Sequence changes in a minibinder against an Erythrobacteraceae S4 domain protein

Target, an RNA-binding S4 domain-containing protein from Erythrobacteraceae (possibly one domain of it): MRVDLLLCRLRFARTRSTARHMVENTVMRCNGAHVARTSHLVRVGDVLTFMAGDGQVRVVQILALPLRRGPAAEAQTHYRPLDRSGQSAIAPGPITRWPKDQGS

Starting design, an 86-residue minibinder: QPYNPKYFLNGPYAKNPAIFLVESFLEDIDEKKDPKKVKRLRKLLKKLKRASKKEAKKIIKEIKKLIKEIAREQGLSSYVNIVEKQ

The predicted pose of the binder on its target:
Amino acid sequence: MRVDLLLCRLRFARTRSTARHMVENTVMRCNGAHVARTSHLVRVGDVLTFMAGDGQVRVVQILALPLRRGPAAEAQTHYRPLDRSGQSAIAPGPITRWPKDQGS
Amino acid sequence: QPYNPKYFLNGPYAKNPAIFLVESFLEDIDEKKDPKKVKRLRKLLKKLKRASKKEAKKIIKEIKKLIKEIAREQGLSSYVNIVEKQ
């Protein structure tokens, strides 16, 4: 899936113009490679690192490719945030279950 | 099956987006083409990681200038565009 479309569908960008700006005018990496073009293809399992609209760096793993731009809760099922742990640290706190994806 | 998540293992992305910019740039450049400028950029990165918010502003200005110089010399137009648009 094109990264610009993905950014819009996952609500990381409100508009295609914002998605283009994120790709062309800010730093974005996919699996450690620089993303320079809006046509860059994103696959399930890819790790995106980018600057969010609030100026913070975010790290997300793509769990599924979105079919549409749905509500924020639907979008959030398609990725796992990694920026809070920074490492493979176990997440502390009240949540002990993640929404289960279909396991293989 | 988990994918190989080596980006989780490359350290935390910093509170300051300029650190992410510098680290990404250093991964993409050829250090041998500009060894003195790259060495200076790495020193500035170390200073930025330790700096207060007030000190960081001065360091970031110097970092952006140096990234632009190196990026132009190495034909990395995407990075020139990034530092000019910040």

All complexes were modelled, so both structures and binding outcomes were predictions rather than measurements.

At the starting site, binder helix 1 lay against target strand residues Thr49, Met51 and Val57 and loop residues Val27 and Arg29. Binder helix 4 met target residues Glu24 to Val27 and His34, while the binder's N-terminal loop touched target Val47 and Val57.

Mutant 1. G11S and P12L replaced two residues of the binder's N-terminal loop, neither in lasting contact with the target. The resulting complex was predicted to be about as tight as that of the starting design. The binder shifted on the target, but neither new residue formed a stable contact, which may explain the neutral result. The starting design was retained.

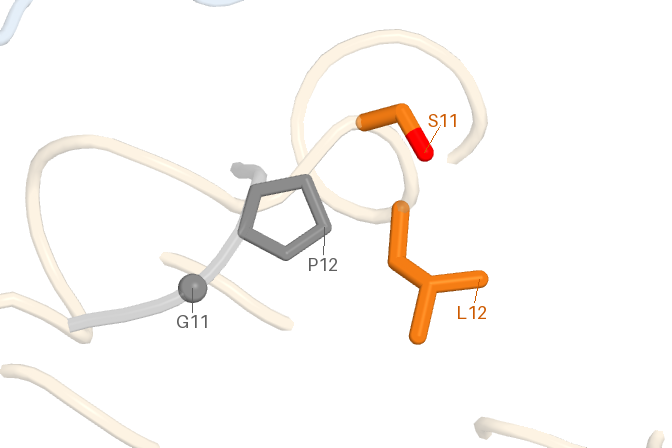
G11S and P12L, with the old binder laid onto the new pose, old side chains gray and new ones orange; target residues, blue in other close-ups, were too distant to draw. Only one of the repeated predictions is pictured each time, with dashes for its possible hydrogen bonds; some don't hold up in repeat predictions, and the text doesn't count them.

Mutant 2. D28K reversed the charge of binder Asp28, a helix 1 residue that formed a salt bridge with target Arg29. Relative to the starting design, the change weakened the predicted association and was dropped. The mutant could not be placed on the target with confidence. Lysine probably turned an attraction to the arginine into a repulsion between two positive charges.

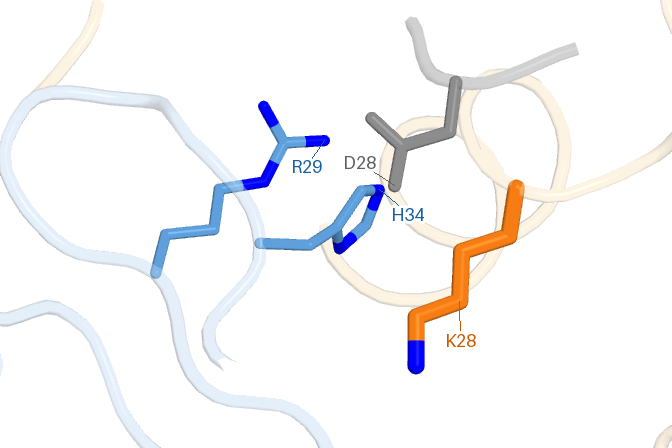
D28K in the binder, with target Arg29 and Hisus34 drawn.

Mutant 3. E27M replaced binder Glu27 in helix 1, which also formed a salt bridge with target Arg29. With this change introduced, binding was predicted to improve, and the mutant became the best design so far. Binder Met27 packed against target Arg29 in a shifted pose, in which binder Phe20 gained contact with target Phe50 and binder Ser24 stopped packing against the arginine. A flexible, nonpolar side chain may have suited the arginine's hydrocarbon stem, with binder Asp28 still available to pair with its charge.

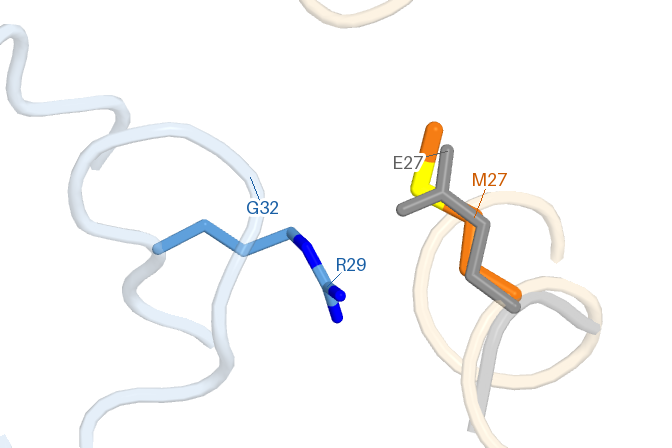
E27M in the binder, with target Arg29 and Gly32.

Mutant 4. K47E, added to the E27M design, reversed the charge of binder Lys47 in helix 2, which had no persistent target contact. Recognition of the target was expected to continue essentially unaltered, and the change was not kept. Although the pose moved, binder Glu47 also stayed clear of the interface, where its charge presumably mattered little.

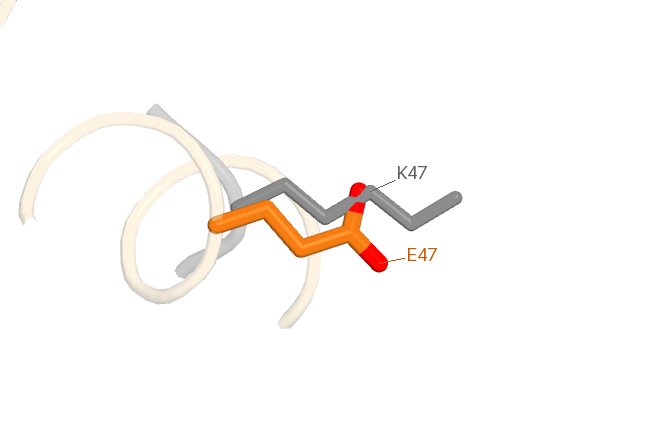
K47E in the binder, with no target residue near enough to draw.

Mutant 5. I19K in binder helix 1 was combined with D34N in a binder loop; neither original residue consistently touched the target. In the predictions, this mutant looked like a step backward from the best design so far and was set aside. No reliable bound arrangement emerged. The contacts did not explain the loss, and it could not be assigned to either change alone.

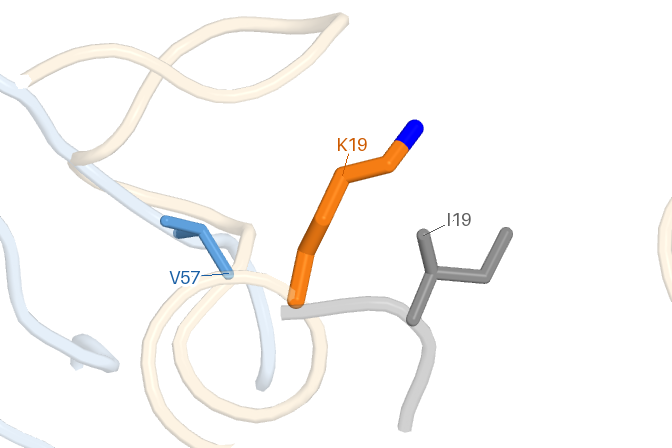
I19K, with the mutant laid onto the earlier design's pose and target Val57 drawn.

Mutant 6. Y79T replaced binder Tyr79 in helix 4, which hydrogen-bonded to target Arg29 and rested against target His34. With this modification, predicted affinity fell far below that of the best design so far, and the change was rejected. The mutant's position on the target was uncertain. Threonine retains a hydroxyl but is short and has no ring, so it probably could neither reach the arginine nor cover the histidine.

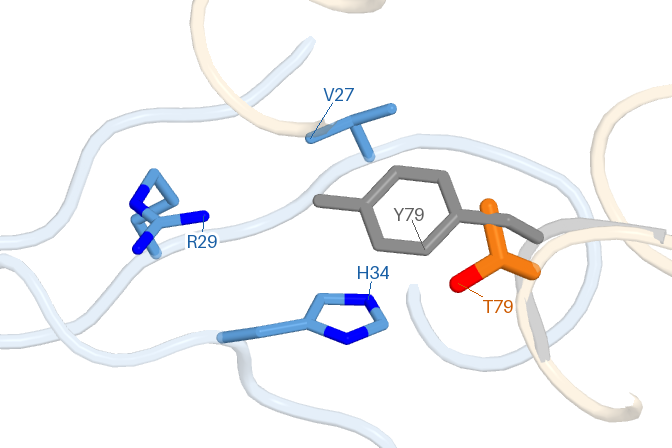
Y79T, with the mutant laid onto the earlier design's pose beside target Val27, Arg29 and His34.

Mutant 7. K65R exchanged one basic residue for another in binder helix 3, where Lys65 made no regular target contact. The modelled complex was about as tight as with the best design so far, which remained E27M alone. Binder Arg65 likewise found no partner on the target, consistent with a conservative change outside the interface.

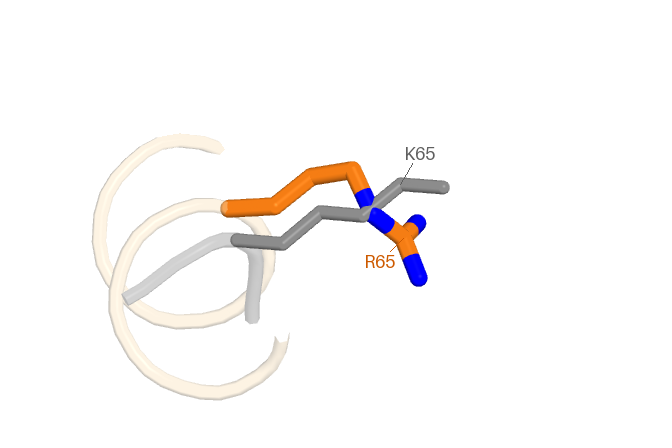
K65R in the binder, with no target residue within drawing distance.

Mutant 8. P17G and I19K were made together in binder helix 1, where Pro17 grazed target Met51, Gly55 and Val57 and Ile19 had no stable contact. Relative to the best design so far, the pair greatly strengthened the predicted association, and both changes were carried forward with E27M. Binder Gly17 only brushed target Met51, and binder Lys19 had no lasting contact, but the pose shifted. Binder Tyr3 left target Val47 for Met51, Gly53 and Gly55, while binder Phe8 and Tyr13 lost their packing against target Val59 and Val57, respectively. Removing the rigid proline may have let the N-terminal loop settle differently, although neither change was tested alone.

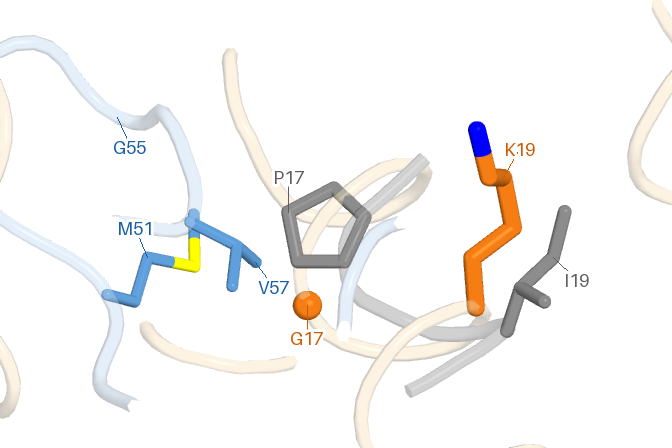
P17G and I19K in the binder, with target Met51, Gly55 and Val57.

Mutant 9. E23W placed a large aromatic residue in binder helix 1, where Glu23 had lightly touched target Ala89. With tryptophan introduced, binding was predicted to stay about level with the best design so far, and the change was not adopted. Binder Trp23 lay against target Arg29, Thr49 and Trp98, and binder Phe20 gained contacts with target Met51 and Trp98. The contacts did not explain why this added packing brought no benefit.

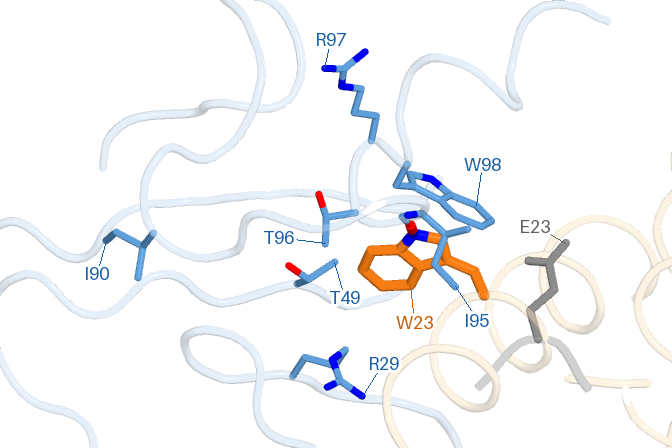
E23W in the binder, with target residues including Arg29, Thr49 and Trp98.

Mutant 10. Q1Y changed the binder's first residue, which had no settled target contact, and I82Y replaced binder Ile82 in helix 4, which packed against target Asn25 and Thr26. Predicted recognition deteriorated sharply from the best design so far, and the pair was discarded. Binder Tyr1 skimmed target Arg11 and Asp54, while binder Tyr82 spread over target Glu24 to Val27 and His34, hydrogen-bonding to the histidine. Binder Tyr3 traded target Gly55 for Met22, and binder Pro5 lost target Thr18 and Met22. The bulkier residue at binder position 82 may have disturbed the fit elsewhere, but its effect was not separated from that of Q1Y.

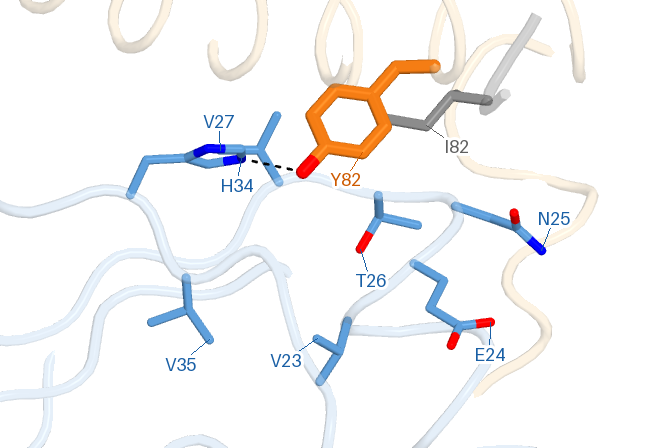
I82Y in the binder, with target Val23 to Val27, His34 and Val35.

Mutant 11. Q1P put proline in place of binder Gln1, which did not steadily engage the target. Against the best design so far, the mutant looked like a wash in the predictions and was not retained. Binder Pro1 was equally uninvolved, suggesting that the tip of the chain contributed little.

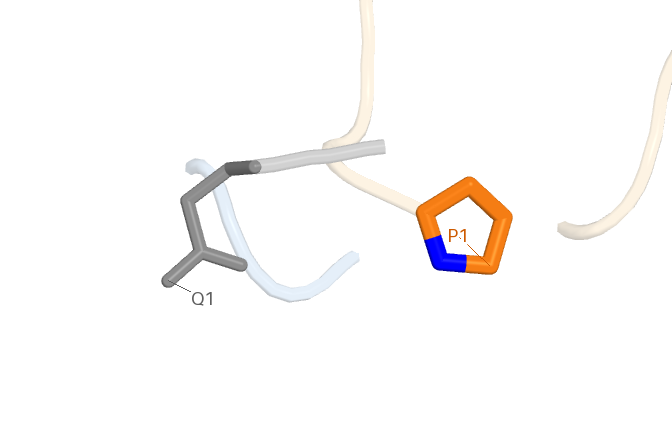
Q1P, with the old binder laid onto the new pose and no target residue near enough to draw.

Mutant 12. K65R was tried again, now alongside P17G, I19K and E27M, with binder Lys65 in helix 3 still lacking a target partner. Predicted affinity held steady through this modification, and the best design so far was unchanged. Binder Arg65 again made no lasting contact, so the position apparently remained outside the interface in the newer pose.

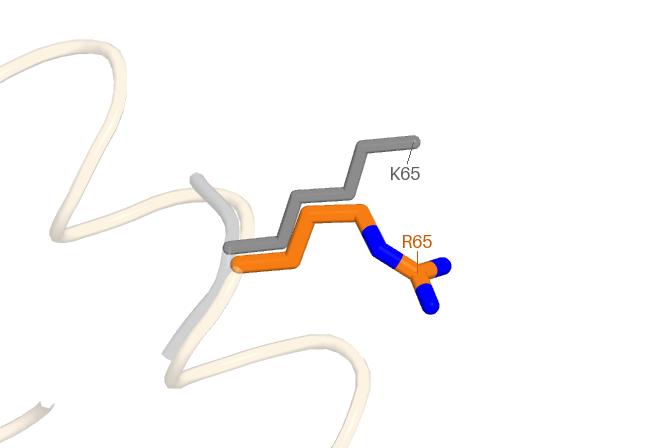
K65R in the binder, with the target too distant to draw.

Mutant 13. Q1R replaced the unengaged binder Gln1, and I82L replaced binder Ile82, which lay against target Asn25 and Thr26. The complex was predicted to be looser than with the best design so far, and neither change was kept. Binder Arg1 found no steady partner, while binder Leu82 kept the isoleucine's contacts and added target Val27. Target Glu24 gained a salt bridge with binder Lys85 but lost its backbone hydrogen bond with binder Asn81. Binder Tyr3 and Ser24 also lost packing against target Gly55 and Val27, respectively. Leucine's different branching may have reseated helix 4, though a contribution from Q1R could not be excluded.

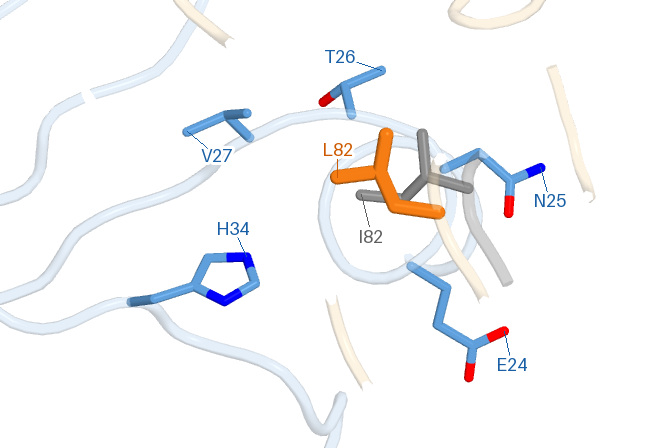
I82L in the binder, with target Glu24 to Val27 and His34.

Mutant 14. G17S added a small polar side chain at binder Gly17 in helix 1, which had only glancing contact with target Met51. Relative to the best design so far, it weakened the computed association, so glycine stayed. Binder Ser17 touched target Met51 just as lightly, and that methionine gained packing from binder Phe20 while losing it from binder Tyr13. Binder Tyr3 and Ser24 again lost their packing against target Gly55 and Val27. Glycine's small size or backbone freedom probably helped the surrounding residues fit.

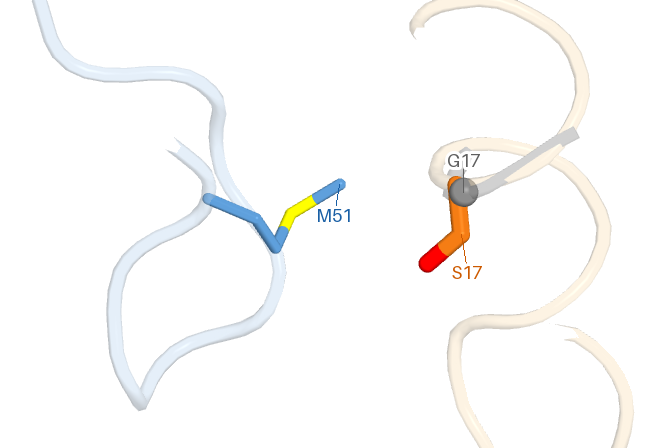
G17S in the binder, with target Met51.

Mutant 15. P5F and Y13G altered the binder's N-terminal loop. Binder Pro5 had rested on target Thr18, His21 and Met22, and binder Tyr13 on target Met51, Asp54 and Gly55. With both changes introduced, binding was predicted to be weaker than for the best design so far, and they were dropped. Binder Phe5 kept the proline's contacts and added target Ala52, Gly53 and a backbone hydrogen bond to His21, whereas binder Gly13 merely grazed target Met51 and Gly55. Binder Tyr3 lost packing against those same two residues, as did binder Ser24 against target Val27. Lost aromatic cover around target Met51 may have outweighed the gains, but the changes were not tested separately.

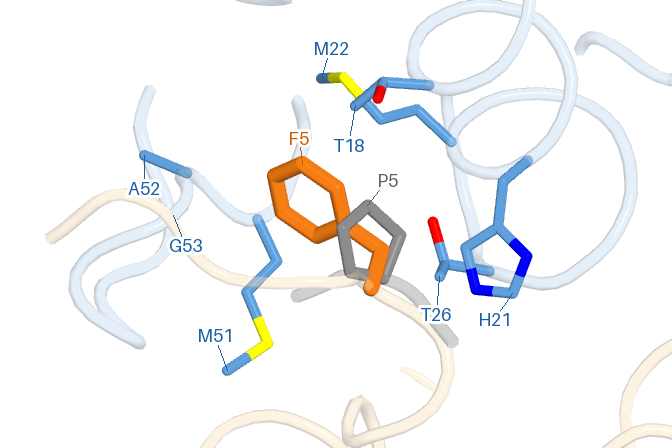
P5F in the binder, with target residues including Thr18, His21, Met22, Ala52 and Gly53.

Mutant 16. S78A removed the hydroxyl of binder Ser78, a helix 4 residue hydrogen-bonded to target His34. Recognition was expected to continue much as in the best design so far, and serine was retained. Binder Ala78 made only marginal contact with target His34 and Ala36. The hydrogen bond apparently added little, perhaps because water could satisfy the histidine equally well.

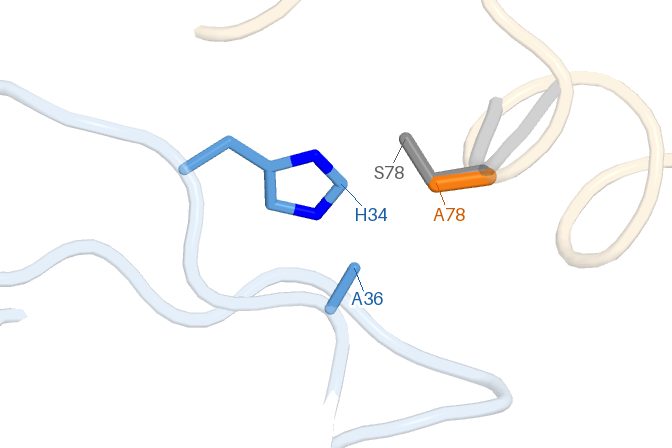
S78A in the binder, with target His34 and Ala36.

Mutant 17. Q1E introduced a negative charge at binder Gln1, which had no sustained target contact. The mutant looked neither better nor worse than the best design so far in predicted binding and was not adopted. Binder Glu1 also remained unengaged, which probably explained the neutral result.

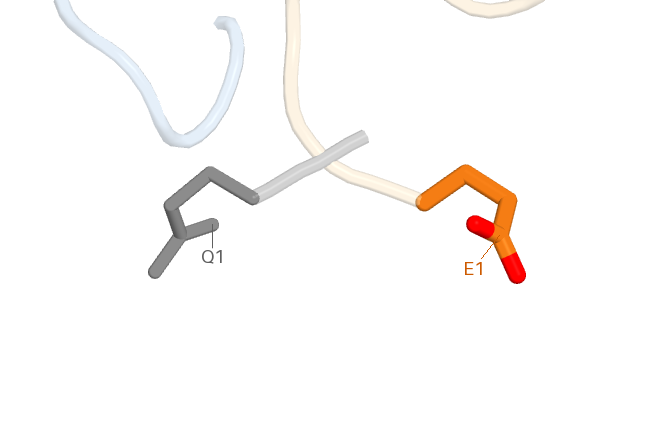
Q1E, with the old binder laid onto the new pose and no target residue close enough to draw.

The best design overall carried P17G, I19K and E27M and was predicted to bind far better than the starting design, with a confidently modelled interface.

Final design: QPYNPKYFLNGPYAKNGAKFLVESFLMDIDEKKDPKKVKRLRKLLKKLKRASKKEAKKIIKEIKKLIKEIAREQGLSSYVNIVEKQ

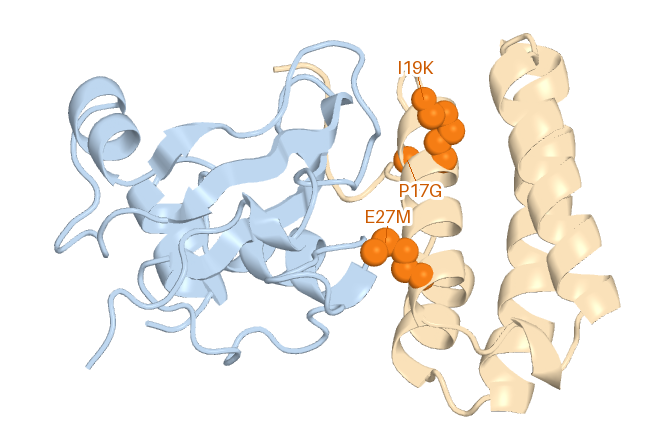
The whole final complex, with the target pale blue, the binder pale orange and side chains that differ from the start as orange spheres.

The predictions favored a binder that surrounded target Arg29 with complementary chemistry: an acid at binder position 28, a flexible nonpolar methionine at 27, and a tyrosine at 79 that also covered target His34. On the neighboring hydrophobic surface, binder Phe20 packed against target Val27, Thr49, Phe50 and Val57, and binder Leu21 against target Val27, although neither position was varied. Glycine was favored at binder position 17, in a design that also carried Lys19 and placed the rings of binder Tyr3, Phe8 and Tyr13 around target Met51. Paired changes suggested, less directly, keeping binder Ile82 against target Asn25 and Thr26 and preserving the loop bearing binder Pro5 and Tyr13.

The predictions disfavored lysine at binder position 28, the short threonine at 79 and even a small serine at 17. Single changes at binder positions 1, 23, 47, 65 and 78 made little difference. Extra contacts from larger side chains did not in themselves improve predicted binding, and mutants that gained them while losing established packing around the target's Gly55 loop fared worse.